The binder covered a largely nonpolar, aromatic-rich surface of the YHS domain protein from an Anaerolineales bacterium, formed by helical segments and neighbouring loops, one of them rich in glycine. No binding was measured: every structure and outcome described here was computed.

Target sequence: MSQLNLANNLAVHGYDVVAYFDNTPKVGDPVLSVEHGGAVYYFANADNKQRFEANPAQFVPAYGGWCAYAMSEGKQFDIDPRSFKIVNGRLHLFYDGVGGRTIDFWNESEVDRIKKAEAVWQNN

Starting binder, a 118-residue nanobody: QVQLVESGGGLVQAGGSLRLSCAASGSTSSLIDVGWYRQAPGKERELVAAIFLGLDVTYYADSVKGRFTISRDNAKNTVYLQMNSLKPEDTAVYYCAATDTRRGENYWGQGTQVTVSS

Numbering runs sequentially along each chain rather than by an antibody scheme, and residues belong to the binder unless assigned to the target. Each trial was compared with its parent, the best design up to that point.

In trial 1, Gly104Asn with Asn106Asp was a predicted gain for binding. Within CDR3, position 104 still made no lasting contact, and Asp106 lay against target Val98 as asparagine had. Nearby, Thr101 gained packing and a hydrogen bond with target Asp78, and Arg102 a hydrogen bond to target Asn5. The benefit may have come indirectly through the loop's arrangement, though neither substitution was isolated. Both were carried forward.

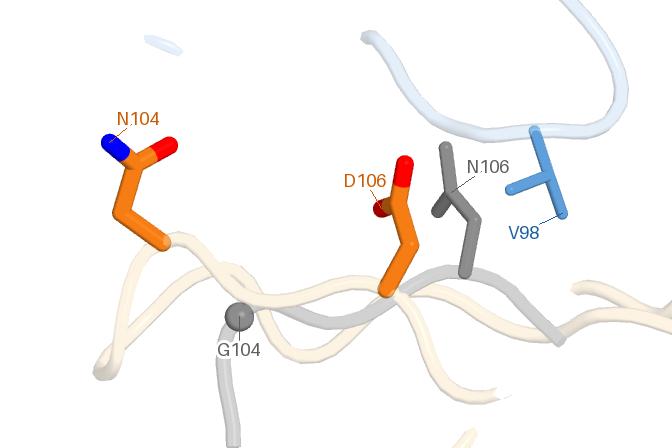
Asn106Asp and Gly104Asn with target Val98, showing old side chains in gray, new ones in orange and target residues in blue. These views use one predicted model apiece and draw its polar contacts as dashes; only those that persist from model to model count as bonds in the text.

In trial 2, the Leu55Phe and Thr99Ser variant underperformed the parent in predicted binding. Phe55 in CDR2 kept leucine's contacts with target Glu73, Lys75 and Phe77 and also reached target Tyr69. Ser99 in CDR3 kept its hydrogen bond to the backbone of target Val98 but left target Gly97, while Thr101 lost target Asp78 and Tyr95. The ring's longer reach thus came with a looser CDR3, and the pair was discarded.

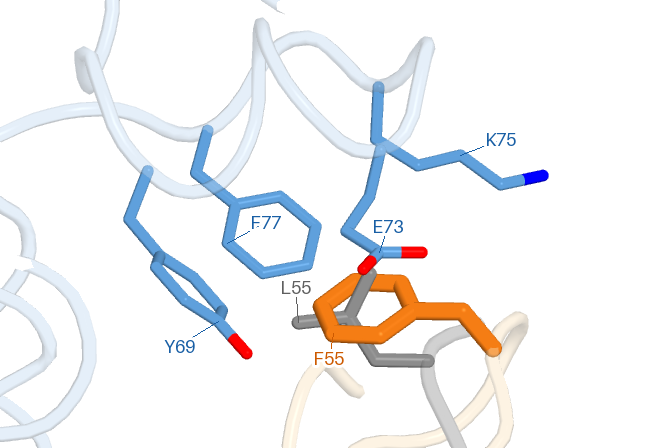
Leu55Phe with target Tyr69, Glu73, Lys75 and Phe77.

Owing to Val57Leu in trial 3, the modelled complex strengthened greatly. Both side chains rested on the target's helical residues Tyr69 and Phe105, but the longer leucine probably fitted these rings better and helped seat CDR2. Leu55 now reached target Ala70, Leu47 met target Gly99, and the Asp56 backbone hydrogen-bonded to target Glu73. Although the contacts with target Asp78 and Asn5 disappeared, this variant became the parent.

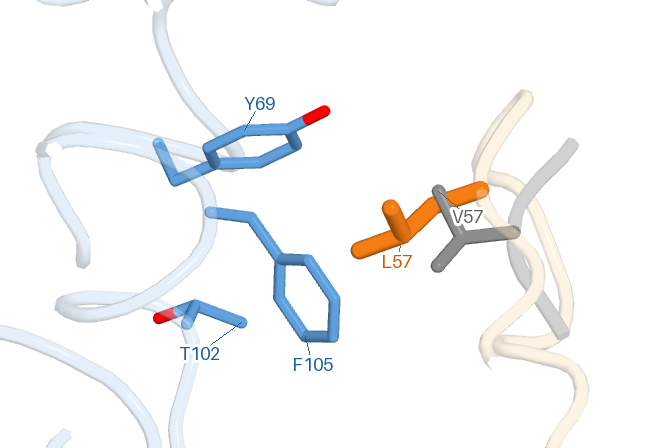
Val57Leu with target Tyr69, Thr102 and Phe105.

With Asp56Glu and Leu57Met in place in trial 4, the binder was predicted to fall far short of the parent. It could not be placed reliably, leaving the fate of the hydrogen bond to target Glu73 and the adjacent aromatic packing unknown. Flexible methionine may replace branched leucine poorly, but its effect was not separable from that of Glu56.

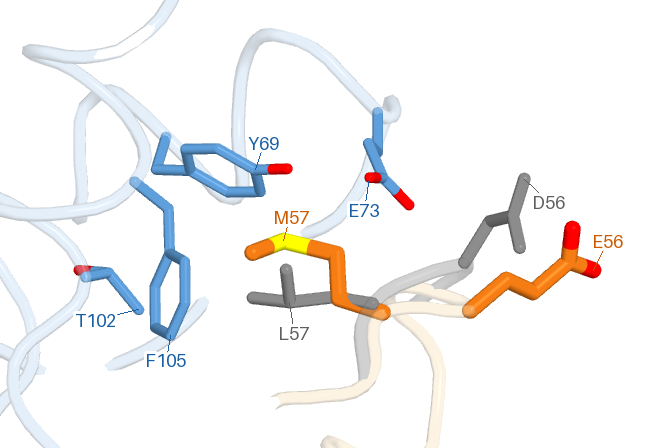
Leu57Met and Asp56Glu laid onto the parent's pose, with target Tyr69, Glu73, Thr102 and Phe105.

Where Thr101Asn was made, in trial 5, predicted affinity was preserved. This CDR3 residue exchanged packing against target Tyr95 for contact with target Asp78, including a hydrogen bond to its backbone. The trade appeared roughly even, and the parent was retained.

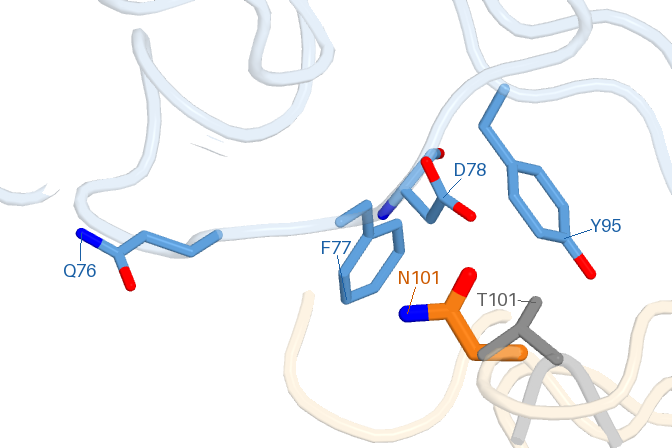
Thr101Asn with target Gln76, Phe77, Asp78 and Tyr95.

In trial 6, Leu57Met with Ala98Leu was a large loss for predicted binding. No dependable pose emerged. Ala98 in CDR3 had only grazed target Val98, and leucine may have crowded the base of the binder's loop. Met57 had now featured in two heavy losses, which cast suspicion on it without isolating it.

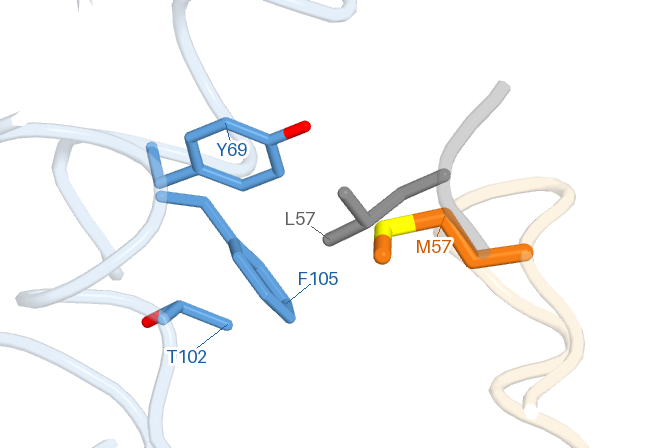
Leu57Met with target Tyr69, Thr102 and Phe105.

In trial 7, the Thr28Val and Asn104Leu variant paralleled the parent in computed binding. Neither position, in CDR1 and CDR3 respectively, engaged the target steadily before or after, so the added hydrophobic surface presumably found no partner. Asp33 lost its packing against target Val98 without evident cost. Neither substitution was kept.

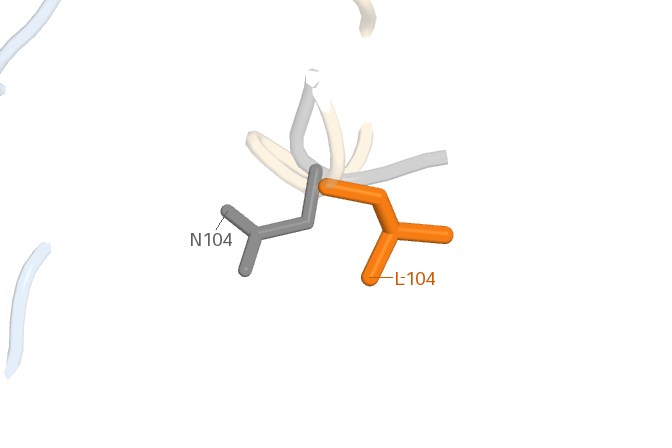
Asn104Leu, with no target residue near enough to be drawn.

Owing to Phe52Asn in trial 8, the modelled complex weakened severely. The CDR2 phenylalanine had spanned target Tyr95, Gly99, Gly100, Thr102 and Phe105, whereas asparagine touched target Phe77 and Tyr95 in a shifted pose. New contacts formed with target Val98 and Lys75, but Ile32 and Asp33 stopped packing against target Tyr95, and Asp33 lost its hydrogen bond to the backbone of target Gly99. A small polar amide apparently could not replace the ring as an anchor.

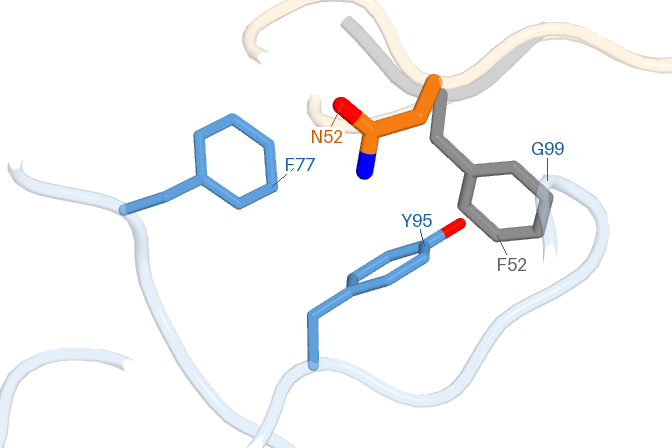
Phe52Asn, with the parent laid onto the new pose beside target Phe77, Tyr95 and Gly99.

With Tyr59Val in place in trial 9, the binder appeared to underperform the parent in predicted affinity. Position 59 in CDR2 still touched target Phe105, but Leu47, Phe52 and Leu55 lost target Gly99, Thr102 and Ala70, respectively. The short side chain may have supported the surrounding packing less well, which a restored hydrogen bond from Thr101 to target Asp78 did not offset.

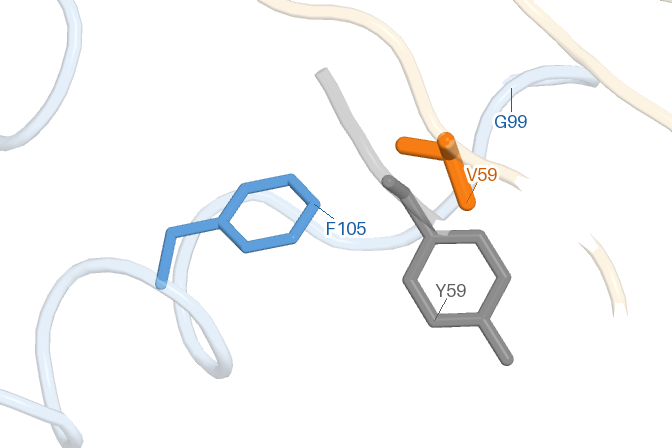
Tyr59Val with target Gly99 and Phe105.

Where Asp33Tyr and Ala97Trp were made, in trial 10, predicted affinity fell steeply. In the parent, Asp33 of CDR1 hydrogen-bonded to target Tyr95 and the backbone of target Val98 and Gly99, while Ala97 of CDR3 sat against target Val98. The variant had no trustworthy pose. Two bulky rings plausibly left too little room for this target loop while also removing its carboxylate partner.

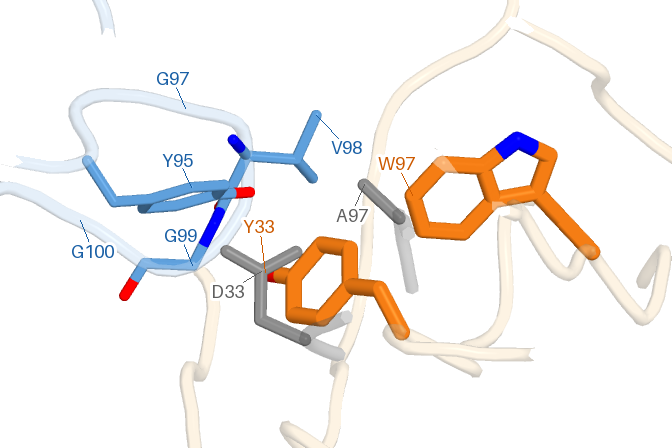
Asp33Tyr and Ala97Trp with target Tyr95, Gly97, Val98, Gly99 and Gly100.

In trial 11, Tyr59Leu was a large loss for predicted binding. Leucine maintained contact with target Phe105, but Leu47 left target Gly99 and the Asp56 backbone lost its hydrogen bond to target Glu73. Together with the valine result, this suggested a preference for a flat aromatic ring at position 59. The contacts did not clearly explain why leucine cost more.

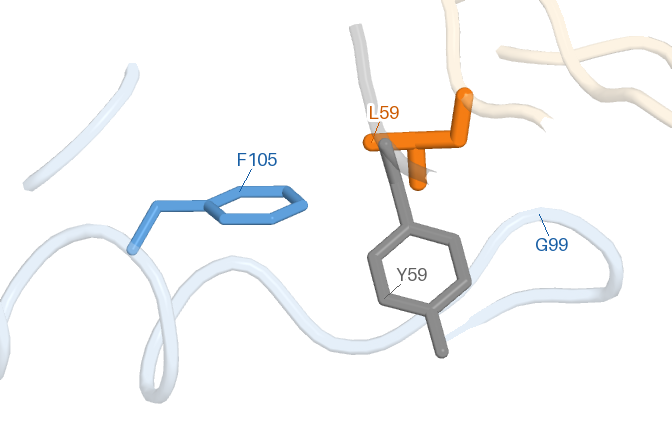
Tyr59Leu with target Gly99 and Phe105.

In trial 12, the Gly54Ala and Thr101Ser variant outperformed the parent in predicted binding. Gly54 in CDR2 had merely brushed target Lys75, whereas alanine packed against target Phe77. Ser101 kept only a marginal contact with target Tyr95, Asp33 lost its hydrogen bond to the backbone of target Val98, and Leu47 left target Gly99. The added methyl group may have buried more aromatic surface, although neither substitution was tested alone. This variant became the parent.

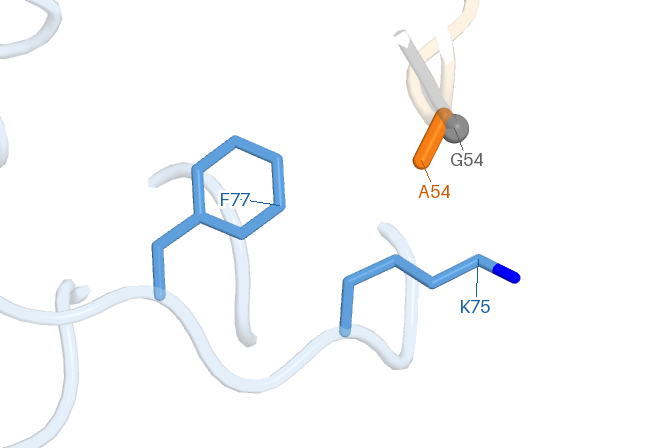
Gly54Ala with target Lys75 and Phe77.

Owing to Ala50Val and Phe52Tyr in trial 13, the modelled complex weakened sharply, and no reliable arrangement was found. Both original residues had lain against target Gly99, where the lack of a side chain permits close approach. Extra methyl groups, a buried hydroxyl or both may have spoiled that fit.

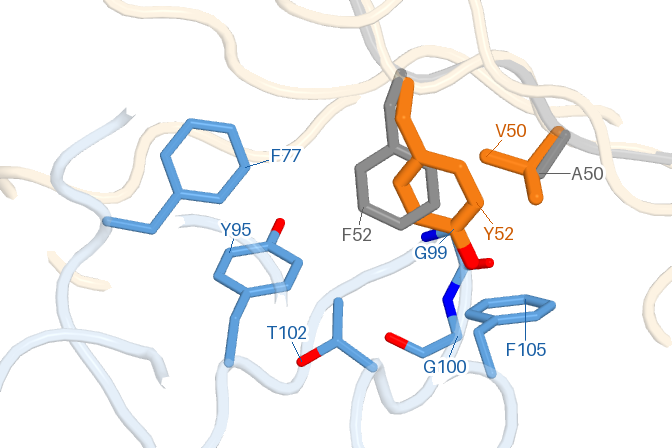
Phe52Tyr and Ala50Val laid onto the parent's pose, with target Phe77, Tyr95, Gly99, Gly100, Thr102 and Phe105.

With Ala54Asp and Asp56Tyr in place in trial 14, the binder was predicted to match the parent. Asp54 stayed against target Phe77 and added a salt bridge to target Lys75. Tyr56 kept the hydrogen bond to target Glu73, which needed only the binder's backbone. The cost of desolvating the charges may have cancelled the salt bridge's benefit, and the parent was retained.

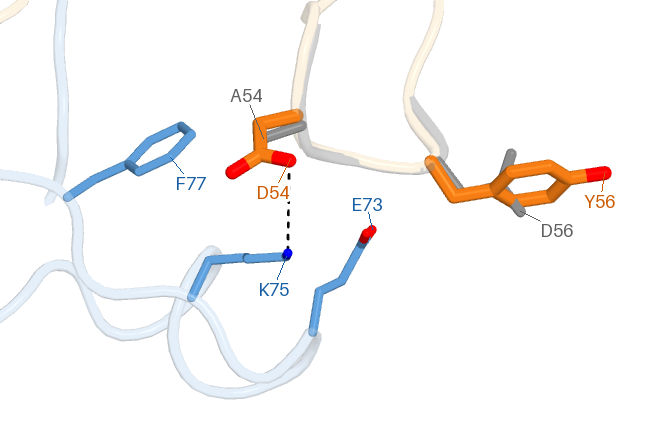
Ala54Asp and Asp56Tyr with target Glu73, Lys75 and Phe77.

Where Thr99Ser was made alone, in trial 15, computed affinity held steady. Serine gave up contact with target Tyr95 and Gly97, but packed against target Val98 and kept the hydrogen bond to its backbone. A small hydroxyl-bearing residue seemed sufficient, pointing to Leu55Phe as the likelier liability in trial 2, albeit in a different parent. Threonine was kept.

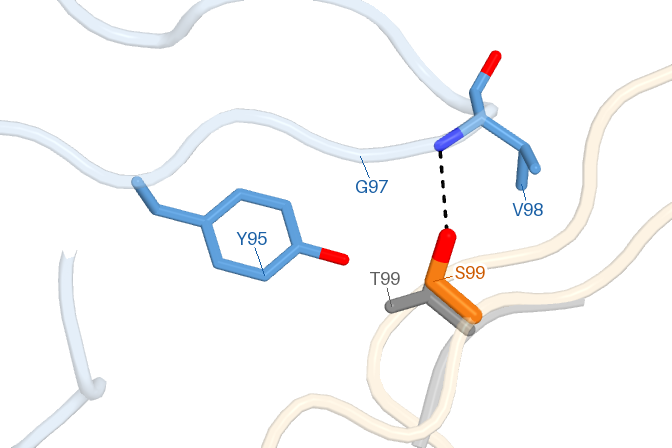
Thr99Ser with target Tyr95, Gly97 and Val98.

In trial 16, Asp56Gly with Ser101Tyr was a large loss for predicted binding, with no credible pose to explain it. Glycine may have loosened the CDR2 backbone that bonded to target Glu73, or tyrosine may have been too large where serine had only skimmed target Tyr95.

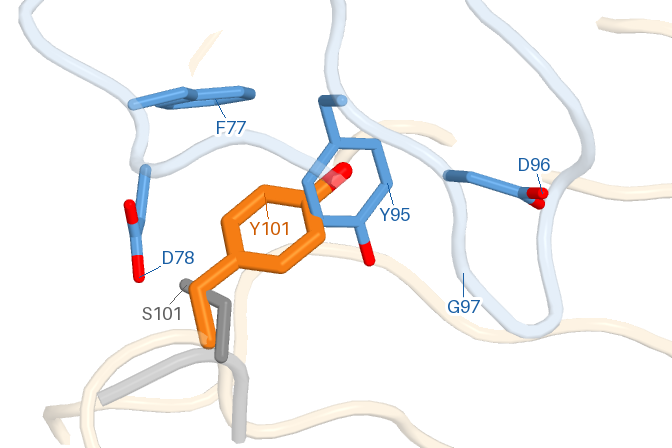
Ser101Tyr laid onto the parent's pose, with target Phe77, Asp78, Tyr95, Asp96 and Gly97.

In trial 17, the Phe52Asn and Ala54Met variant greatly underperformed the parent in predicted binding, and its placement was uncertain. Removing the ring between target Tyr95 and Phe105 had already been damaging in trial 8 and could account for the result. Whether methionine could replace alanine against target Phe77 remained unresolved.

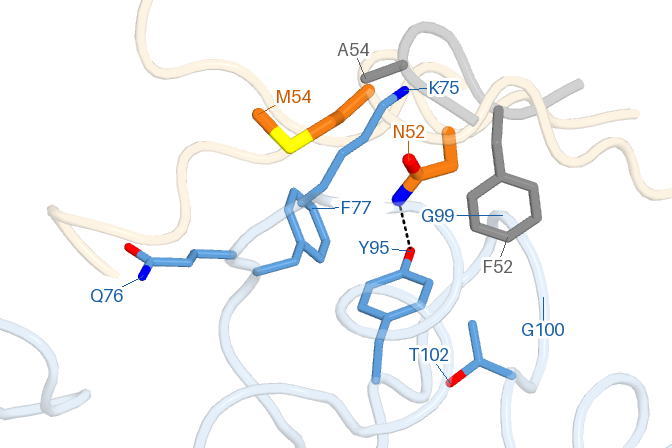
Phe52Asn and Ala54Met with target Lys75, Gln76, Phe77, Tyr95, Gly99, Gly100 and Thr102.

The best design overall came from trial 12. It carried Gly54Ala, Val57Leu, Thr101Ser, Gly104Asn and Asn106Asp, had a confidently modelled interface, and was predicted to bind far better than the starting nanobody.

Final sequence: QVQLVESGGGLVQAGGSLRLSCAASGSTSSLIDVGWYRQAPGKERELVAAIFLALDLTYYADSVKGRFTISRDNAKNTVYLQMNSLKPEDTAVYYCAATDSRRNEDYWGQGTQVTVSS

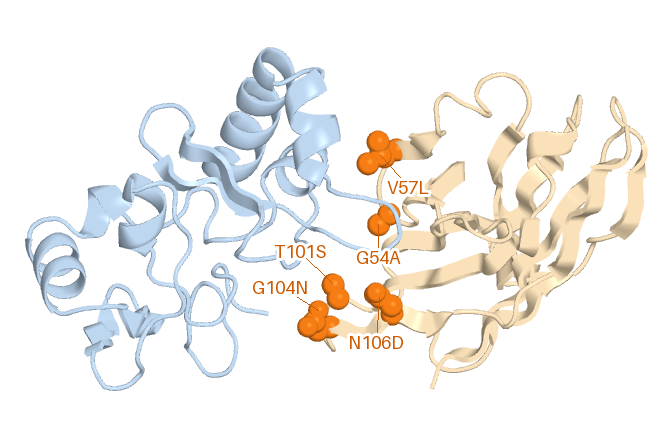
The whole final complex, with the target in pale blue, the binder in pale orange and side chains that differ from the start as orange spheres.

Overall, the predictions favored a closely fitted, hydrophobic CDR2 over the target's aromatic residues: Phe52 between target Tyr95 and Phe105, Leu57 against target Tyr69 and Phe105, aromatic Tyr59 beside target Phe105, and Ala54 and Leu55 against target Phe77, joined there by Ile32 of CDR1. Around target Val98 and Gly99, they favored hydrogen-bond partners for the loop's backbone (Asp33, framework Tyr37 and threonine or serine at 99) and small side chains at 50 and 97. Variants adding a salt bridge at 54 or hydrophobic residues away from the interface offered no predicted advantage. The predictions argued against asparagine at 52 and aliphatic residues at 59 and, less certainly because the substitutions came in pairs, against methionine at 57, glycine at 56 and much extra bulk at 33, 55, 97, 98 or 101, or even slight enlargement at 50 and 52.